Engineer: The target is nitrogen regulatory protein P-II from Nitrospirota: MQMLMIVFRSSLKERVDELLRDCDVRQFTEINEAVGQGQSGPAEGAQFYPGTNTIVLVALDDAHVEKVAQAVQAWCRQVEDHPGWQRPSIRVFAFPCTQIA

The starting binder is a 122-residue nanobody: QWQLVESGGGLVQAGGSLRLSCTASGFDISIHTMGWYRQTAGNEREWVAFIKLFDKTKYADSVKGRFTISRDNAKNTVYLQMNSLKPEDTAVYYCATPELGIDPETSRPVYWGQGTPVTVSS

Folding the sequences together gives this model.
Amino acid sequence: MQMLMIVFRSSLKERVDELLRDCDVRQFTEINEAVGQGQSGPAEGAQFYPGTNTIVLVALDDAHVEKVAQAVQAWCRQVEDHPGWQRPSIRVFAFPCTQIA
Amino acid sequence: QWQLVESGGGLVQAGGSLRLSCTASGFDISIHTMGWYRQTAGNEREWVAFIKLFDKTKYADSVKGRFTISRDNAKNTVYLQMNSLKPEDTAVYYCATPELGIDPETSRPVYWGQGTPVTVSS
Repeated sequence: MQMLMIVFRSSLKERVDELLRDCDVRQFTEINEAVGQGQSGPAEGAQFYPGTNTIVLVALDDAHVEKVAQAVQAWCRQVEDHPGWQRPSIRVFAFPCTQIA
Repeated sequence: QWQLVESGGGLVQAGGSLRLSCTASGFDISIHTMGWYRQTAGNEREWVAFIKLFDKTKYADSVKGRFTISRDNAKNTVYLQMNSLKPEDTAVYYCATPELGIDPETSRPVYWGQGTPVTVSS
């Protein structure tokens, strides 16, 4: 089991909600309007100020984590197919976890 | 550079079947939402069916149970199997890719095929 932490620009919420539905992720915790202080570079989508981030937290088994990873990768590839679209400001982290209660 | 080429339209009697095909070039349909739309004379184009990542599908109420959308990613081709056709299914059918990030039934497609006419006679 892994805890999935999805950090994205809040303006992307509708697209991320659709992505989660397509991945059959139906129950998750959402932290809206998070303010981040990160060390950003051009490779990390270096937008320094506009808006807030949203964070989604959900514990998933390994097969389900892979499904979410595939969906995010597909989104990045879709953007590459369309000149002039920006790579989405979305980052996905997975941590080993155990549910105690 | 993106192209959608449709085929399979024609004249069919009510109760009959047709299979529409749409071959894409210049992009990978396996990672895009693909849809079929139709336009009857004097009306705006309306959504019929779409297929999403992981082969998730959705259908307009008027075609549920009669139409099936599918795709063959190796051939970069989307299909619409139309069974139990009715005269009200008479329209020009378009293959399209909806705008990213939006529900296909409310979004405007980015690319369209040329359309293939379907006539269902009573």

With each chain numbered sequentially rather than by an antibody scheme, where do they meet?

Analyst: On a mostly helical patch of the target. In the binder's CDR1, D28 pairs with target R77, I31 lies against A74, R77 and Q78, and H32 hydrogen-bonds to D81. In CDR2, K52 and K56 meet the target's acidic E18, D22 and D24, while L53 and F54 settle around A71. In CDR3, L100 touches target Q78 and W85. These structures and every effect on binding are computational predictions, not measurements.

Engineer: In the first round, does D28I/Y111D improve binding, or is it a liability?

Analyst: It's predicted to be a severe liability. Binder D28 had a salt bridge to target R77, and binder Y111 rested against target H82. Isoleucine cannot keep that charge pair, and aspartate lacks the ring. The variant cannot be placed reliably, so its contacts are unknown, and neither substitution can be singled out. The start remains the running best.

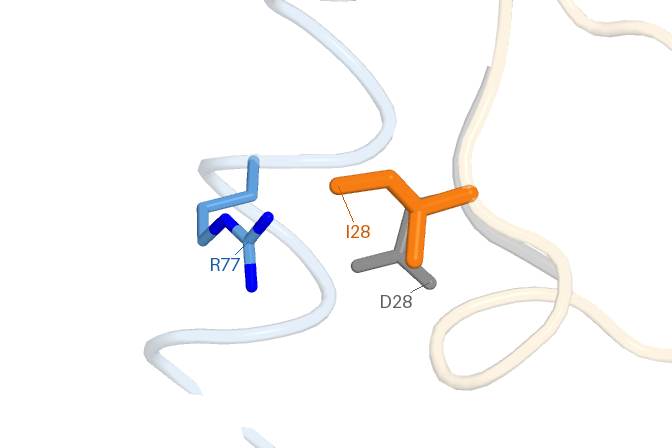
D28I near target R77, overlaid on the earlier design's pose, with the old side chain gray, the new one orange and the target blue. Here and below, any dashes link polar atoms that lie close in one sampled model; some don't hold up in repeat predictions, and the text doesn't count them.

Engineer: Does H32Y/G101F reduce binding to the target?

Analyst: No, it increases predicted binding, and both substitutions enter the running best. In CDR3, G101 only grazed target R15 and E18, whereas phenylalanine nestles against both, along with L19, A71 and W75. Binder Y32 keeps histidine's contact with target Q78 and its hydrogen bond to D81. Covering a partly nonpolar patch with the new ring plausibly helps, though the pair shares the credit.

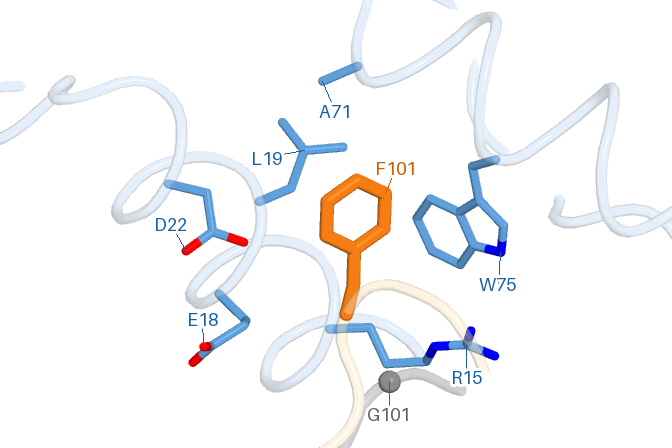
G101F among target R15, E18, L19, D22, A71 and W75.

Engineer: Will Y32Q/K56E let the binder engage the target more strongly?

Analyst: No, far less strongly by prediction, so the pair is dropped. No dependable pose emerges. Glutamine removes the ring that lay against target Q78, and glutamate replaces a lysine paired with target D24. Repulsion from target D22 and D24 is a reasonable guess, despite the positive R26 nearby.

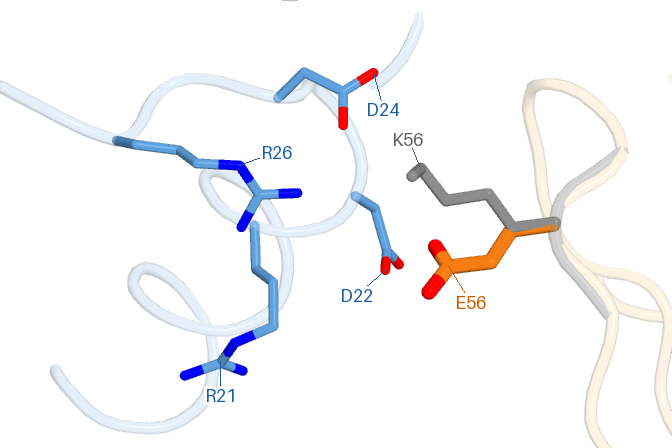
K56E overlaid on the earlier design's pose, with target R21, D22, D24 and R26.

Engineer: Does D103N/V110L, both in CDR3, make the binder stick better?

Analyst: Yes, it improves predicted binding and becomes the running best. Binder D103 had no stable contact, and asparagine just brushes target E18. Binder V110 touched target H82 and W85, while leucine keeps only W85. Elsewhere, binder Y32 gains target H82 and binder F54 loses target D22. Removing a negative charge near E18 may help, but the contacts offer no clear explanation.

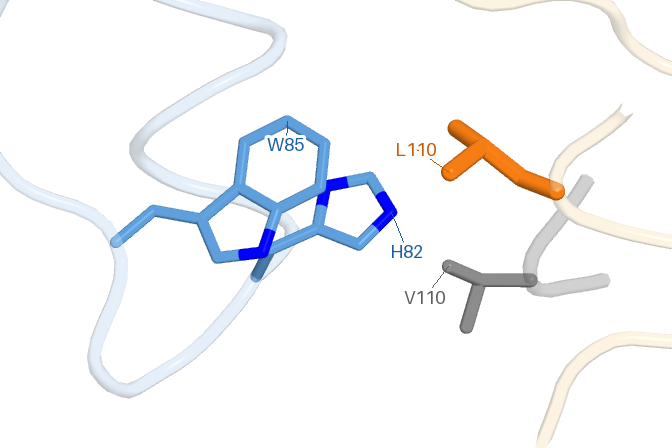
V110L beside target H82 and W85.

Engineer: Does I102V improve binding, or is it a liability?

Analyst: Neither; it's predicted to be neutral, and I102 stays. Both side chains at this CDR3 position lean on target R15, which also gains a contact with binder E99. Isoleucine's extra carbon seems dispensable.

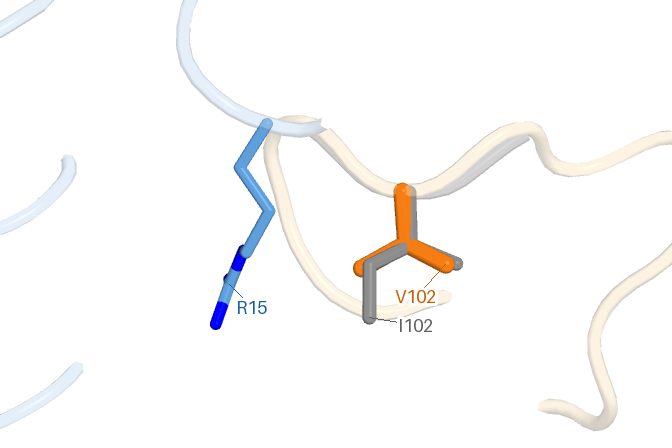
I102V beside target R15.

Engineer: Does Y32F/F101L reduce binding to the target?

Analyst: Yes, predicted binding falls sharply, and neither is kept. Without its hydroxyl, binder residue 32 loses the hydrogen bond to target D81, and its contact with H82 goes too. Leucine at 101 retains only target W75 from the patch phenylalanine covered. Binder E99 and L100 also lose their salt bridge and backbone hydrogen bond to target R15. Contacts gained with target Q78, H82 and W85 apparently cannot compensate.

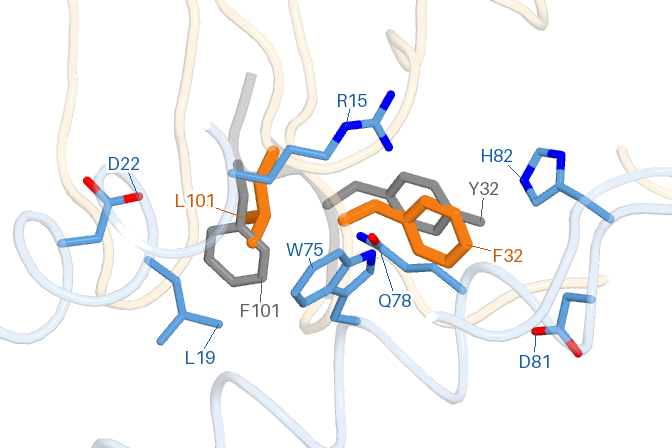
Y32F/F101L with target R15, L19, D22, W75, Q78, D81 and H82.

Engineer: Will K52N/F101Y let the binder engage the target more strongly?

Analyst: No, it is expected to engage much less strongly, so the running best stands. Binder K52 formed salt bridges with target E18 and D22, while neutral asparagine offers only a hydrogen bond to D22. Binder Y101 keeps phenylalanine's contacts and adds a hydrogen bond to the backbone of target A71, but binder I31, Y32 and L53 each lose some packing. The missing charge is a likely cost, and the hydroxyl may be another.

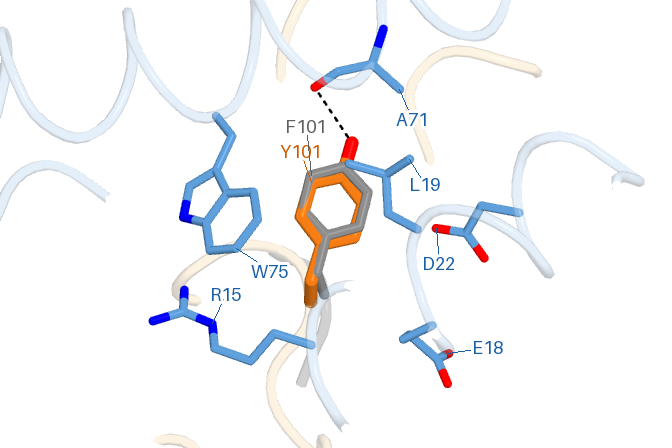
F101Y among target R15, E18, L19, D22, A71 and W75.

Engineer: Does Y32F on its own make the binder stick better?

Analyst: No, it makes predicted binding far worse, and tyrosine stays. The ring still meets target Q78, but the hydrogen bond to D81 and the contact with H82 disappear, although binder L110 picks up H82. Only the hydroxyl has been removed, so this round suggests that a polar tip reaching D81 matters greatly.

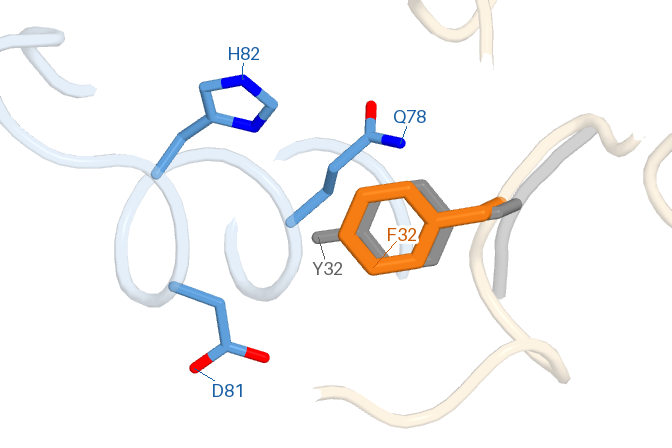
Y32F beside target Q78, D81 and H82.

Engineer: Does Y32W/K52R improve binding, or is it a liability?

Analyst: It's a predicted liability and is set aside. Arginine preserves lysine's salt bridges to target E18 and D22. Tryptophan keeps target Q78 but loses D81 and H82, so its ring nitrogen apparently cannot stand in for the hydroxyl. That points toward position 32, without proving arginine harmless.

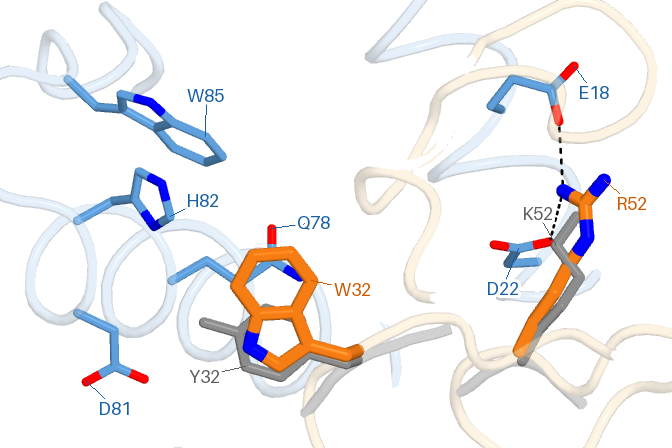
Y32W/K52R with target E18, D22, Q78, D81, H82 and W85.

Engineer: Does K52E reduce binding to the target?

Analyst: Yes, it greatly reduces computed binding, so lysine stays. The salt bridges to target E18 and D22 vanish. Glutamate finds a new partner in target R21 but sits close to the negative D22. This lone substitution suggests that the acidic patch favors a positive side chain, and that a new salt bridge need not repay a charge reversal.

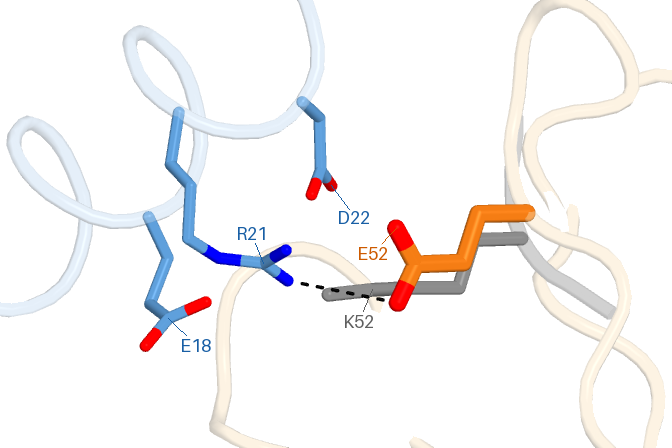
K52E near target E18, R21 and D22.

Engineer: Will F54Y/F101H let the binder engage the target more strongly?

Analyst: No, far less strongly as modelled, and both are discarded. Binder F54 lay against target C23, K67, Q70 and A71, whereas tyrosine keeps only K67, adding a hydrogen bond to its backbone. Histidine at 101 retains target R15, L19 and W75 and bonds to the backbone of A71, but gives up packing against E18 and A71. Both more polar rings seem to trade broad contact for a hydrogen bond, and their costs cannot be separated.

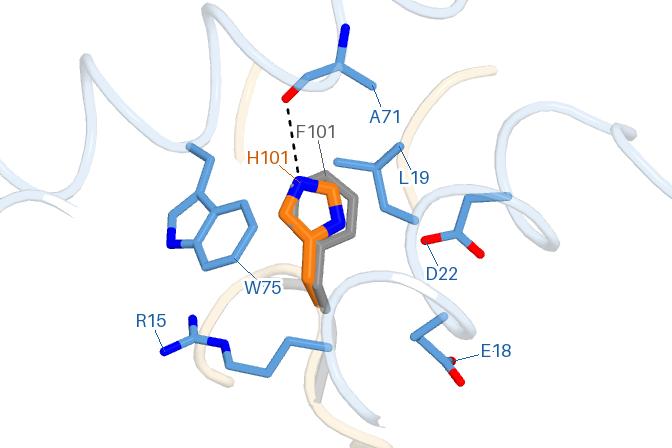
F101H among target R15, E18, L19, D22, A71 and W75.

Engineer: Does Y32F/F101Y make the binder stick better?

Analyst: No, predicted binding is far worse, leaving the running best unchanged. Binder F32 again loses target D81 and H82. Binder Y101 exchanges packing against target A71 for a hydrogen bond to its backbone, while binder L53 and F54 lose target A74 and A71, respectively. Y32F alone already gives a large drop, so this says little about Y101.

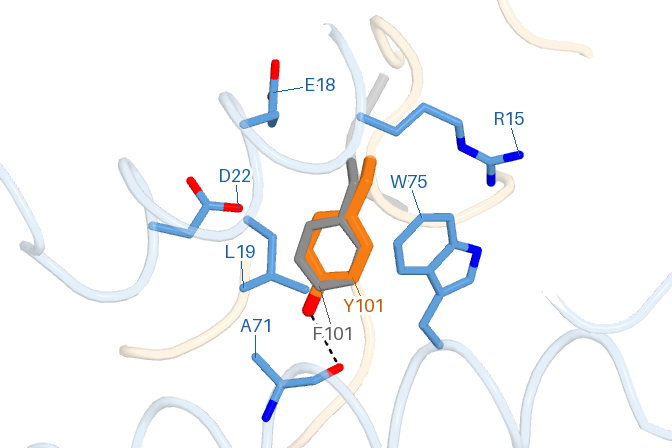
F101Y with target R15, E18, L19, D22, A71 and W75.

Engineer: Does Y32L/L110Q improve binding, or is it a liability?

Analyst: It's a liability in the prediction and goes no further. Leucine at 32 touches target W85 in place of Q78, D81 and H82, and its side chain cannot hydrogen-bond. Glutamine at 110 only skims target G84 and W85, where leucine had rested on the tryptophan. Either loss could contribute.

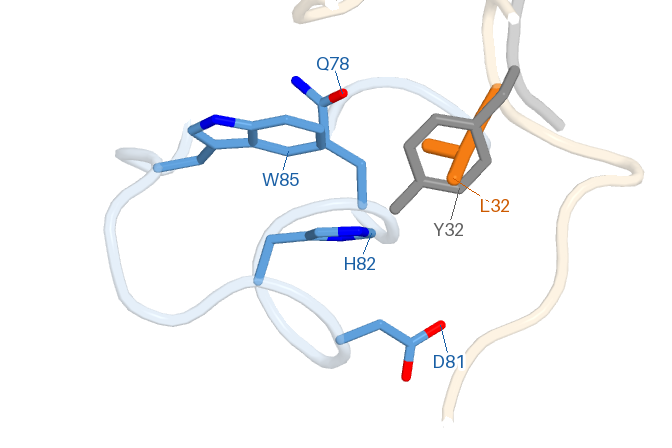
Y32L near target Q78, D81, H82 and W85.

Engineer: Does I102P/L110V reduce binding to the target?

Analyst: Yes, it reduces predicted binding, so neither carries forward. Proline at 102 loses target R15 and scarcely reaches E18, while valine at 110 loses W85. Binder E99 and L100 also lose their polar links to target R15. Since valine is tolerated at 102, proline's constrained backbone may be disturbing CDR3, though the shorter side chain at 110 could also matter.

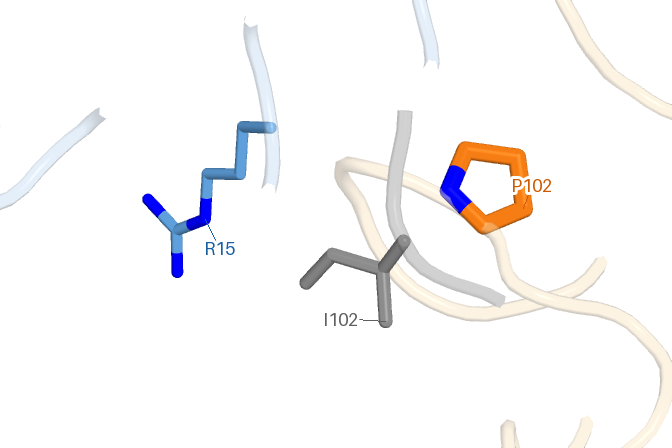
I102P beside target R15.

Engineer: Will F54W let the binder engage the target more strongly?

Analyst: No, less strongly by prediction, and F54 stays. Tryptophan keeps target C23, K67 and A71, adds D22, and turns the Q70 contact into a hydrogen bond. Binder I31 loses target A74, so the larger ring may shift the fit, but the contacts do not really explain the decline.

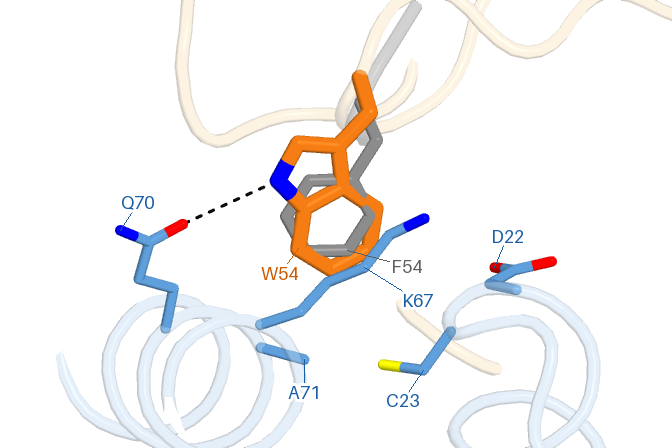
F54W among target D22, C23, K67, Q70 and A71.

Engineer: Does F101Y/Y111D make the binder stick better?

Analyst: No, it makes computed binding worse, and the running best holds. Binder Y101 keeps the ring's contacts and bonds to the backbone of target A71. Binder D111 hydrogen-bonds to target H82, which tyrosine only brushed. However, binder I31, Y32 and F54 lose target A74, H82 and C23, respectively. The added bonds may not make up for that looser packing.

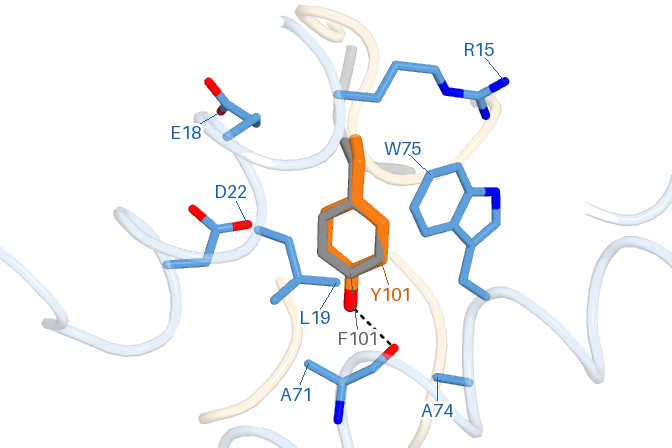
F101Y among target R15, E18, L19, D22, A71, A74 and W75.

Engineer: Does P98L improve binding, or is it a liability?

Analyst: It improves predicted binding and joins the running best. Proline at this CDR3 position had no lasting contact, and leucine only grazes target Q78. The other changes appear in CDR1: I31 gains packing and a backbone hydrogen bond with target Q78, and Y32 now hydrogen-bonds to target H82 instead of resting against it. The benefit is probably indirect, perhaps through how the loops settle.

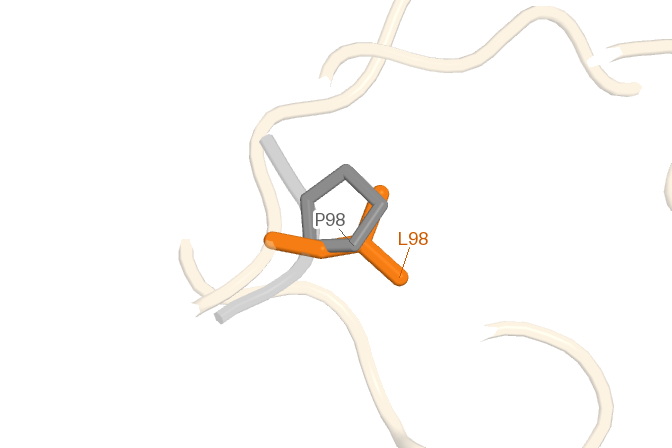
P98L, with no target residue close enough to be drawn.

Engineer: Which design is best overall?

Analyst: The one carrying H32Y/P98L/G101F/D103N/V110L, which has a confidently modelled interface and is predicted to bind far better than the start: QWQLVESGGGLVQAGGSLRLSCTASGFDISIYTMGWYRQTAGNEREWVAFIKLFDKTKYADSVKGRFTISRDNAKNTVYLQMNSLKPEDTAVYYCATLELFINPETSRPLYWGQGTPVTVSS

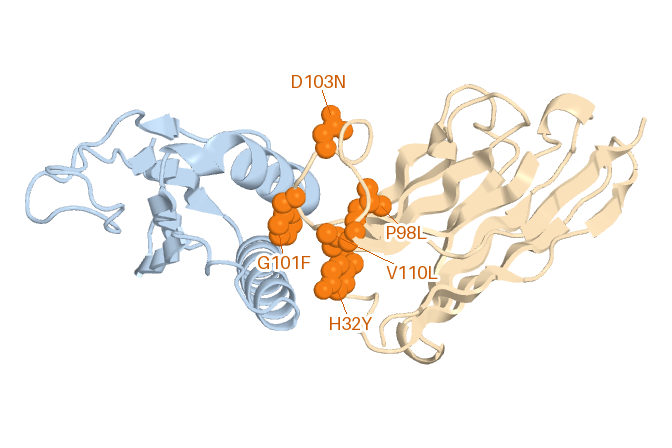
The whole final complex, with the target pale blue, the binder pale orange and the side chains that differ from the start as orange spheres.

Engineer: What does this target want from a binder?

Analyst: The predictions most clearly favor tyrosine at binder position 32, reaching target D81 and H82, and a positive charge at 52, facing target E18 and D22. They prefer phenylalanine to tryptophan at 54, and leucine to proline at 98. They also favor phenylalanine at 101, against target L19, A71 and W75, although that evidence comes entirely from paired substitutions. The same caution applies to keeping binder D28 and K56 for their salt bridges, N103 near the acidic patch, and L110 against target W85. At 102, either isoleucine or valine suits target R15.

They disfavor removing the hydroxyl at 32, reversing the charge at 52 and, in the combinations tried, putting smaller or more polar side chains at 101 or proline at 102. An extra hydrogen bond is a poor guide to predicted binding when the surrounding packing is lost.